Engineer: The target is a Nudix hydrolase domain-containing protein: MTEEAVDGAAGPSWDDGSASHRFRVVPAAYVLLRRGDEVLLQLRQGTGYRDGYWAAAAAGHVEPGESVVAAAAREAREELGLEIAPTDLRPLTVLHRGVPGGPALEQRADFFFAAEAWDGDAVLQERDKAADLRWFTLDDLPDPVVPHELHVLRALRAGAVPPIMTFGFDA

The starting design is an 84-residue minibinder: GPTDAEVRAMVKWYLKEVKKYAKEAIENGFSAKSLKNVIAISKKGMKYIEEMLLEVDDFDLREWLTESHATINLTKQAAEKILA

Structure prediction before any mutation:
Amino acid sequence: MTEEAVDGAAGPSWDDGSASHRFRVVPAAYVLLRRGDEVLLQLRQGTGYRDGYWAAAAAGHVEPGESVVAAAAREAREELGLEIAPTDLRPLTVLHRGVPGGPALEQRADFFFAAEAWDGDAVLQERDKAADLRWFTLDDLPDPVVPHELHVLRALRAGAVPPIMTFGFDA
Amino acid sequence: GPTDAEVRAMVKWYLKEVKKYAKEAIENGFSAKSLKNVIAISKKGMKYIEEMLLEVDDFDLREWLTESHATINLTKQAAEKILA
């Protein structure tokens, strides 16, 4: 795009070439499907990341031009075949997440939603990326769970989920 | 640019090379030259990962790249600490 070619102009800039020196936060949407004291988790397989770990049944990046609520609904549809109305996606927390020793310019904002109502039956749509889909009580979560997701699930079990959580900055 | 598979293969190669050089540093009694070799290969691997994070969109690959960078960086930092 020709417009970004001027980001190296003289003097400070609020939003051009100087923005390339600032870290960025990748937004992602996570959907925790709930049924009473249970949560639906998937067993990761064939993804190349934390395979053999249990994880939220639907999650992914927010796409350009997409709101985080829209991303949550889209991920539930794409991964589980579910239709969740935006009003049924209840905000749970935002997890500001890093990886100690990871790239300095790479952090995450993980937007967690809880949902208790949807149309359809949850069925894995990508069987090459998950081996199982199963309900667990919050008091008897499986081992292992993806660590930053476990952090949120433990807060949920404790009944005290703060509006903002952090992970990966205290090491 | 490279495909996701090519990125995975290159990062796996860097992880293997960093491990190999770290093993050689141990076998050579942590000589200054062997430690500098660990640091150099680690910096190359970390730079490659940082560049690939600007191009890769796959959710799982990006998470793995971020953790791989951390693994290499821990090895680099350990070598730097011994060398100091």

Where do they meet?

Analyst: Mainly along the binder's third helix, which lies against target strands and loops. The target offers Gly60 and His61, a basic patch of Arg44, Arg50, Arg97 and Arg108 around Tyr49, and a loop from Val99 to Pro103. All structures and binding outcomes here are computed, not measured.

Engineer: Call the best design so far the template. What does Phe59Met do to it?

Analyst: Predicted binding is greatly reduced. Phe59, in helix 3, rests against target Gly60 and His61, whereas the methionine variant cannot be placed reliably. A flexible chain may be a poor substitute for a flat ring.

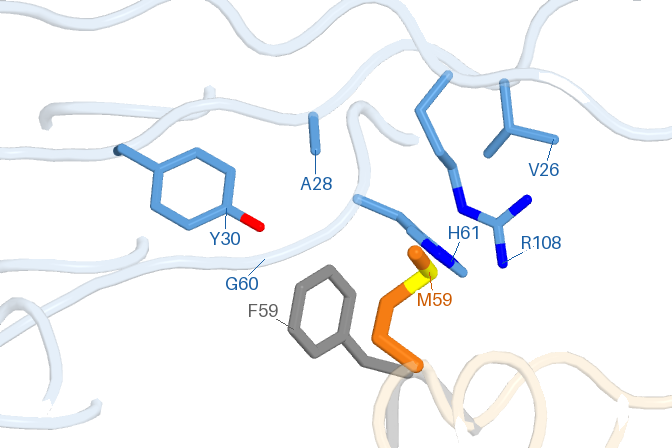
Phe59Met overlaid on the earlier pose, with the old side chain gray, the new one orange, and target residues, including Gly60 and His61, blue. Only one of the repeated predictions is pictured each time, with dashes for its possible hydrogen bonds; the text goes by what most predictions agree on, which may be fewer bonds.

Engineer: And Phe59Asp?

Analyst: It ranks far worse, with no dependable binding position. A short, charged side chain presumably cannot replace the ring's packing and is costly to bury.

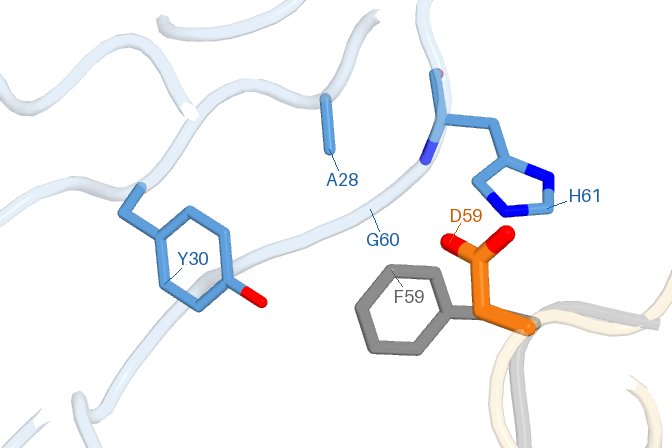
Phe59Asp overlaid on the earlier pose, near target Tyr30, Gly60 and His61.

Engineer: What about Glu63Leu, a turn along the helix?

Analyst: It scores far below the template. Binder Glu63 lies against target Tyr49 and forms salt bridges with Arg97 and Arg108. Leucine offers those arginines no polar partner, which may be why no convincing complex emerges.

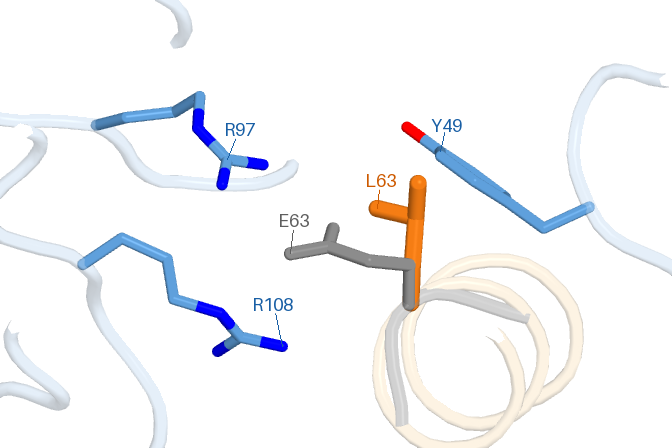
Glu63Leu overlaid on the earlier pose, among target Tyr49, Arg97 and Arg108.

Engineer: Leu53Gln, in helix 2?

Analyst: Predicted binding is essentially unchanged, so leucine stays. It sits against target Pro103 and Glu106, which glutamine only grazes, suggesting that this packing contributes little.

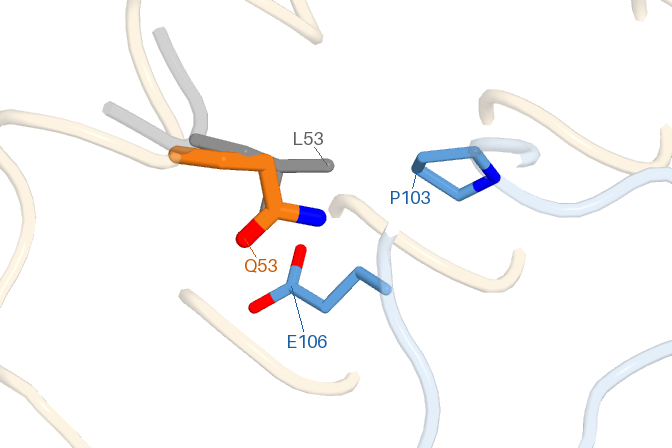
Leu53Gln beside target Pro103 and Glu106.

Engineer: How does Asp60Arg + Trp64Ile fare?

Analyst: The modelled interface deteriorates sharply, and the binder's placement becomes uncertain. In helix 3, Asp60 pairs with target Arg44 and touches Thr47, while Trp64 brushes target Gly48 and Tyr49. Repulsion from Arg44 is plausible, but either mutation could be responsible.

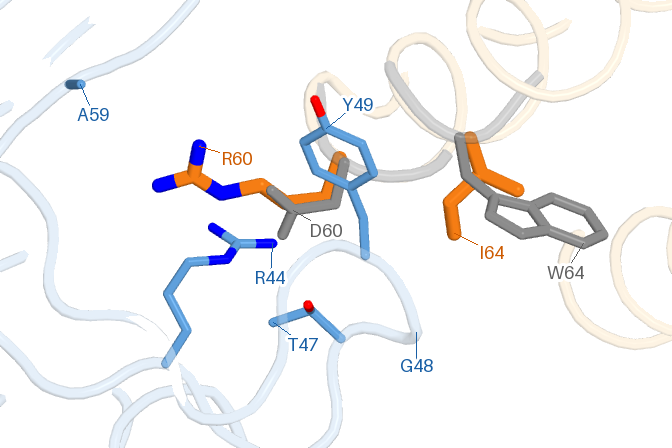
Asp60Arg + Trp64Ile with target Arg44, Thr47, Gly48 and Tyr49.

Engineer: And Glu63Val?

Analyst: It ranks far worse and has no reliable docking position. Like leucine, valine cannot replace the salt bridges to target Arg97 and Arg108, so this spot appears to need a polar group.

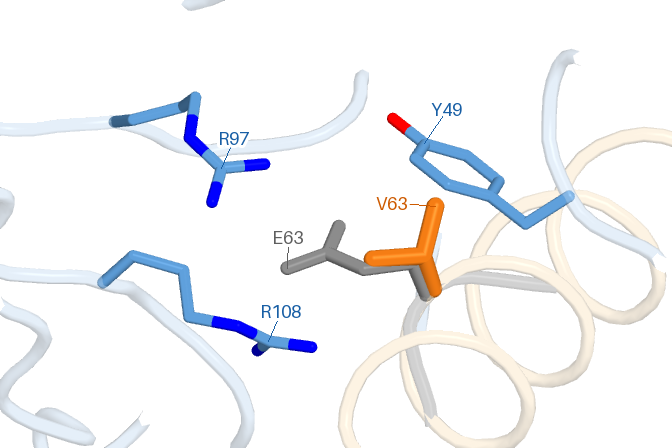
Glu63Val overlaid on the earlier pose, near target Tyr49, Arg97 and Arg108.

Engineer: What happens with His69Tyr, farther along helix 3?

Analyst: Predicted binding is improved, and this variant becomes the template. Histidine hydrogen-bonds to the backbone of target Gly101 and lies against Gly102 and Pro103. Tyrosine gives up the bond but keeps the packing. Its larger ring may cover the glycine and proline surface better, though the contacts alone don't explain the gain.

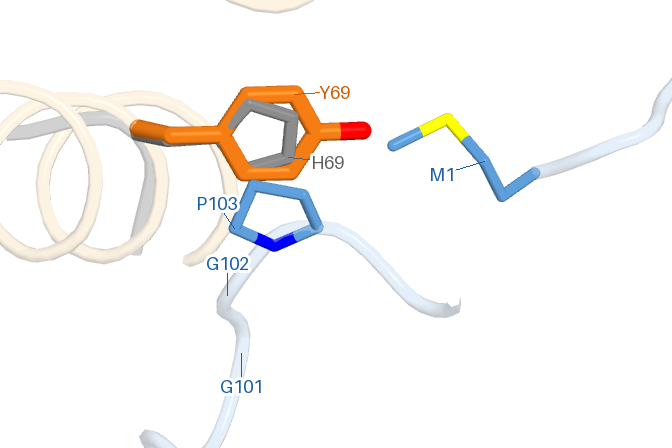
His69Tyr beside target Gly101, Gly102 and Pro103.

Engineer: Glu67Ile, in the same helix?

Analyst: It is predicted to bind much more weakly. Glu67 forms a salt bridge with Arg50 in a target loop, and with isoleucine the binder finds no clear position. That charge pair probably helps anchor the helix.

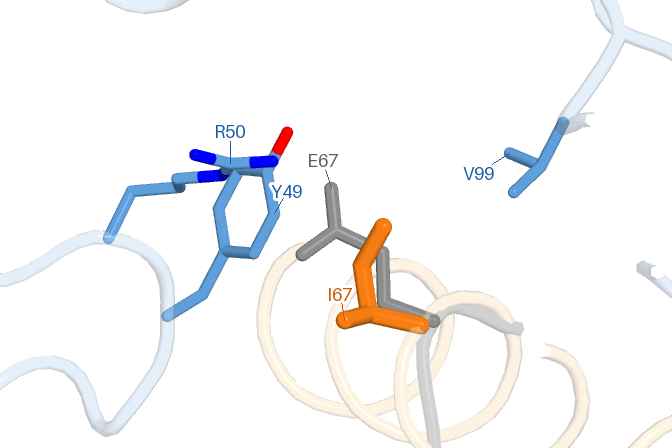
Glu67Ile overlaid on the earlier pose, near target Tyr49, Arg50 and Val99.

Engineer: What about Glu63Gln?

Analyst: The modelled interface improves, so Gln63 joins Tyr69 in the template. The salt bridges give way to hydrogen bonds with target Tyr49 and Arg97, with packing against Tyr49 and Arg108. Binder Thr66 loses its hydrogen bond to target Arg108, but Phe59 now reaches target Tyr30 and Ala59, and binder Arg62 meets target His61. Unlike leucine or valine, an amide can donate and accept hydrogen bonds, which may seat the helix better than a charge does.

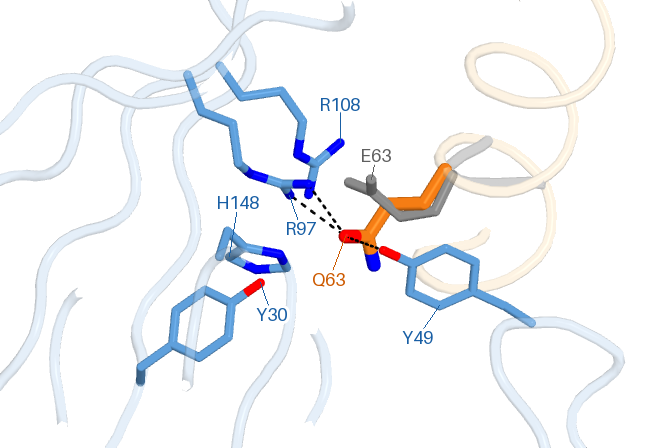
Glu63Gln among target Tyr30, Tyr49, Arg97 and Arg108.

Engineer: And Thr3Ser + Asp57Tyr, both in binder loops?

Analyst: The pair scores above the template, and both are carried forward. Neither residue at position 3 keeps contact with the target. Position 57 retains its backbone hydrogen bond to target His61, while tyrosine adds packing against the target's His61 and Glu63 and a hydrogen bond to its Val62 backbone. Binder Leu54 and Leu74 pick up target Ser20 and Gly101 respectively, and Thr66 leaves target Val99. Position 57 seems the likelier cause, but the mutations aren't separated.

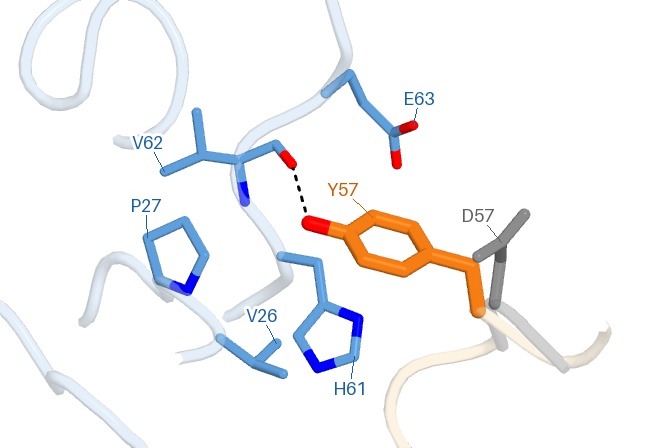
Asp57Tyr beside target His61, Val62 and Glu63.

Engineer: How about Phe59Tyr + Asp60Glu?

Analyst: Predicted binding is greatly reduced, with no trustworthy arrangement of the complex. An added hydroxyl might disturb the ring's fit against target Tyr30, Ala59, Gly60 and His61, or a longer acid might misalign the salt bridge to target Arg44. This variant can't distinguish the two.

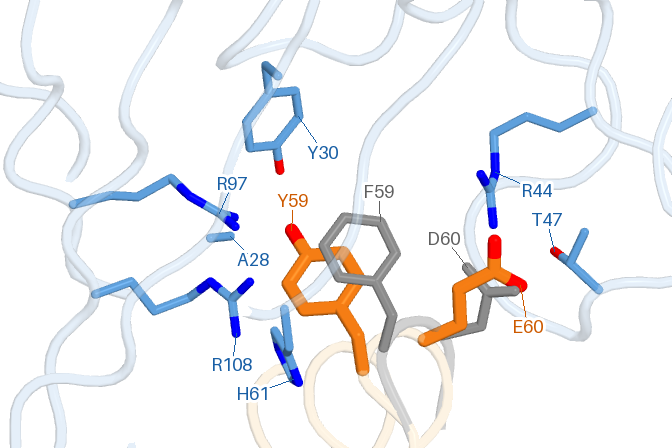
Phe59Tyr + Asp60Glu overlaid on the earlier pose, near target Tyr30, Arg44, Thr47 and His61.

Engineer: What does Gln63Glu do in this template?

Analyst: It ranks far worse. Salt bridges to target Arg97 and Arg108 replace glutamine's hydrogen bonds, and binder Thr66 regains target Val99 and Arg108. However, Phe59 loses target Tyr30, Tyr57 loses its packing on target His61 and its bond to Val62, and binder Arg62 sits near the like-charged target Arg108. Pairing charges here seems to cost a better fit nearby.

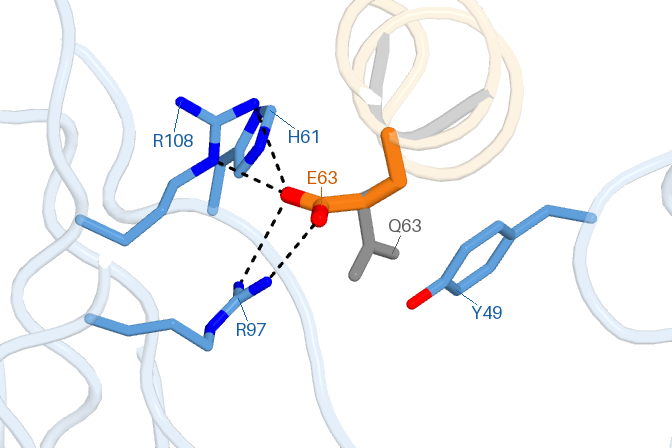
Gln63Glu with the old binder overlaid on the new pose, near target Tyr49, His61, Arg97 and Arg108.

Engineer: And Phe59Trp?

Analyst: The modelled interface deteriorates severely. Tryptophan keeps target Tyr30, Gly60 and His61 and trades Ala59 for Ala28. Binder Tyr57 switches its hydrogen bond from target Val62 to target Glu63, and Thr66 regains target Val99, but binder Arg62 and Gln63 lose their His61 packing and Tyr49 hydrogen bond respectively. The bulkier ring probably shifts its neighbours out of place.

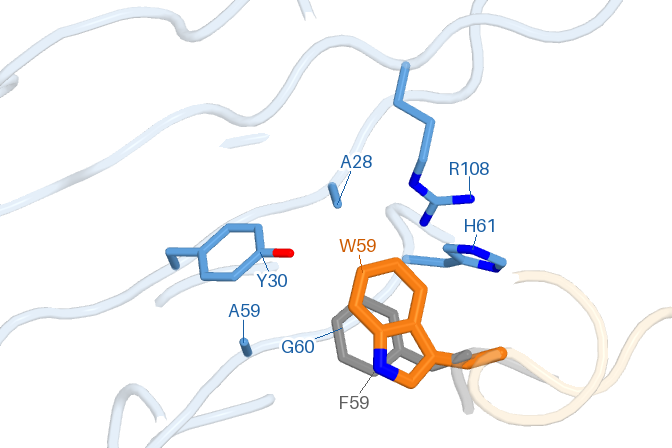
Phe59Trp against target Ala28, Tyr30, Gly60 and His61.

Engineer: Leu54Val, in helix 2?

Analyst: It scores about level with the template, which keeps leucine. Both side chains touch Ser20 in a target helix, and valine also reaches Ala19, to no evident benefit.

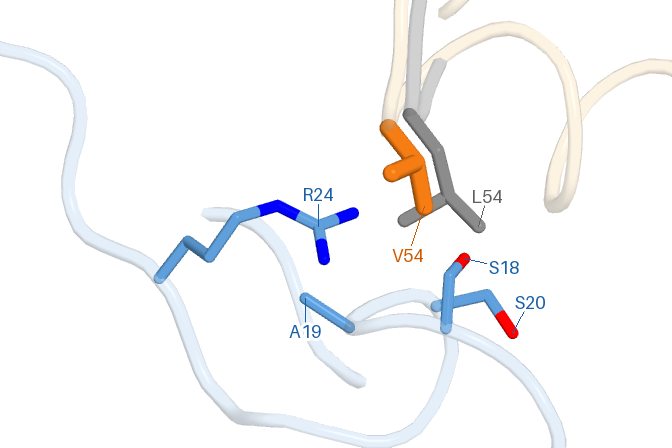
Leu54Val beside target Ala19 and Ser20.

Engineer: What about Tyr57Arg?

Analyst: Predicted binding is about unchanged, and tyrosine stays. Arginine keeps only the backbone bond to target His61, while binder Leu53 gains target Glu106 and Leu74 loses target Gly101. Tyrosine's side-chain contacts therefore look dispensable. The earlier gain may instead reflect removing an aspartate near the target's acidic Glu63.

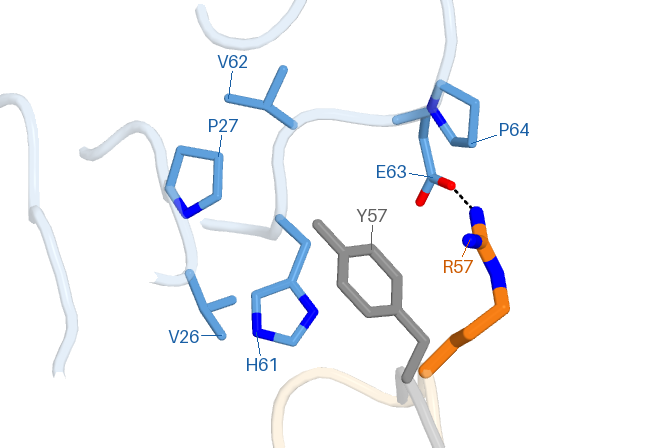
Tyr57Arg near target His61, Val62 and Glu63.

Engineer: And Tyr57Leu + Thr66Leu?

Analyst: That variant is predicted to bind more weakly. Leu57 retains just the backbone bond to target His61. In helix 3, Thr66 touches target Pro103, while Leu66 also reaches Val99, Glu106 and Arg108, and binder Arg62 ends up near Arg108. A hydrophobic group among charged residues may be unfavorable, though Leu57 could share the blame.

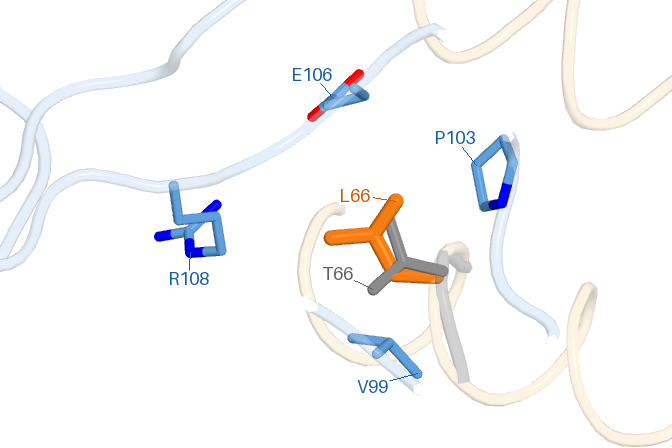
Thr66Leu among target Val99, Pro103, Glu106 and Arg108.

Engineer: How does Glu67Met do?

Analyst: It scores far below the template, and its placement is unresolved. Methionine is more flexible than isoleucine but equally unable to form a salt bridge with target Arg50, again suggesting that the acid matters.

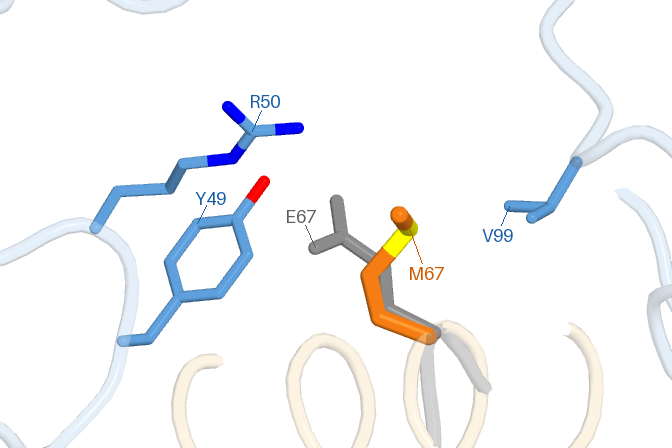
Glu67Met overlaid on the earlier pose, near target Tyr49, Arg50 and Val99.

Engineer: Asp58Thr + Phe59Gln?

Analyst: Predicted binding is sharply reduced, leaving no credible docked model. Asp58, in a binder loop, only skims target His61, whereas Phe59 nestles against target Tyr30, Ala59, Gly60 and His61. Losing the ring is the likelier cause given the single mutations at 59, although Thr58 is not assessed alone.

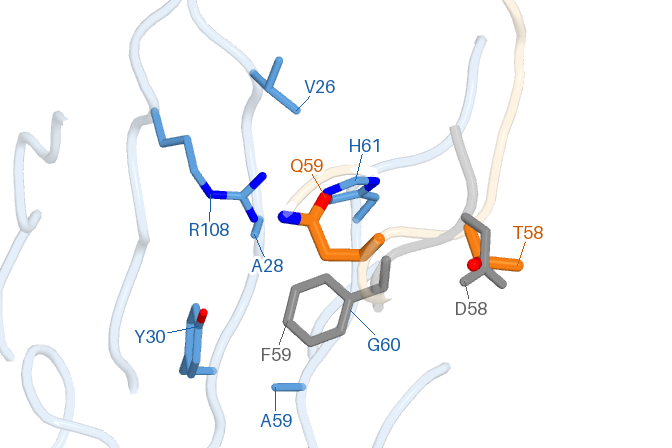
Asp58Thr + Phe59Gln overlaid on the earlier pose, near target Tyr30, Ala59, Gly60 and His61.

Engineer: Which design comes out best overall?

Analyst: The one carrying Thr3Ser + Asp57Tyr + Glu63Gln + His69Tyr, which ranks far better than the start and has a confidently predicted interface: GPSDAEVRAMVKWYLKEVKKYAKEAIENGFSAKSLKNVIAISKKGMKYIEEMLLEVYDFDLRQWLTESYATINLTKQAAEKILA

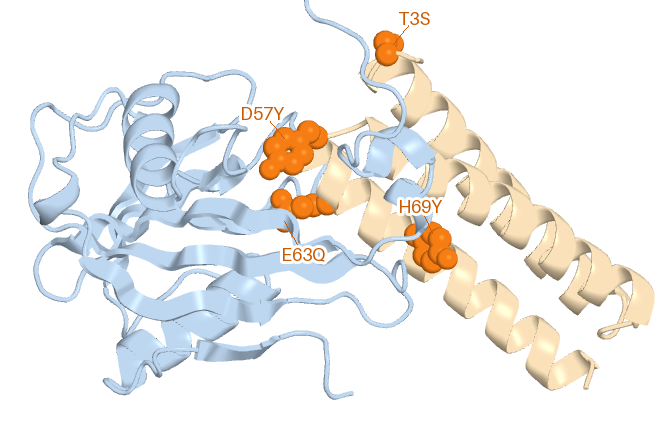
The whole final complex, with the target pale blue, the binder pale orange, and side chains that differ from the start as orange spheres.

Engineer: So what does this target want from a binder?

Analyst: The predictions favor an interface carried by helix 3. At binder position 59 they favor phenylalanine, fitted against target Tyr30 and Ala59 to His61. At 63 they prefer a neutral amide that hydrogen-bonds to target Tyr49 and Arg97, at 67 an acid facing target Arg50, and at 69 tyrosine over target Gly102 and Pro103. Asp60 opposite target Arg44 and the small Thr66 look worth keeping, though each changes only alongside another mutation. Binder positions 53, 54 and 57 appear more tolerant, with 57 holding target His61 through its backbone.

They disfavor a larger, flexible or charged replacement for Phe59, and hydrophobic side chains at 63 or 67. They also caution against matching every target arginine with an acid, since glutamate is preferred at binder position 67 but glutamine gives the better modelled fit at 63.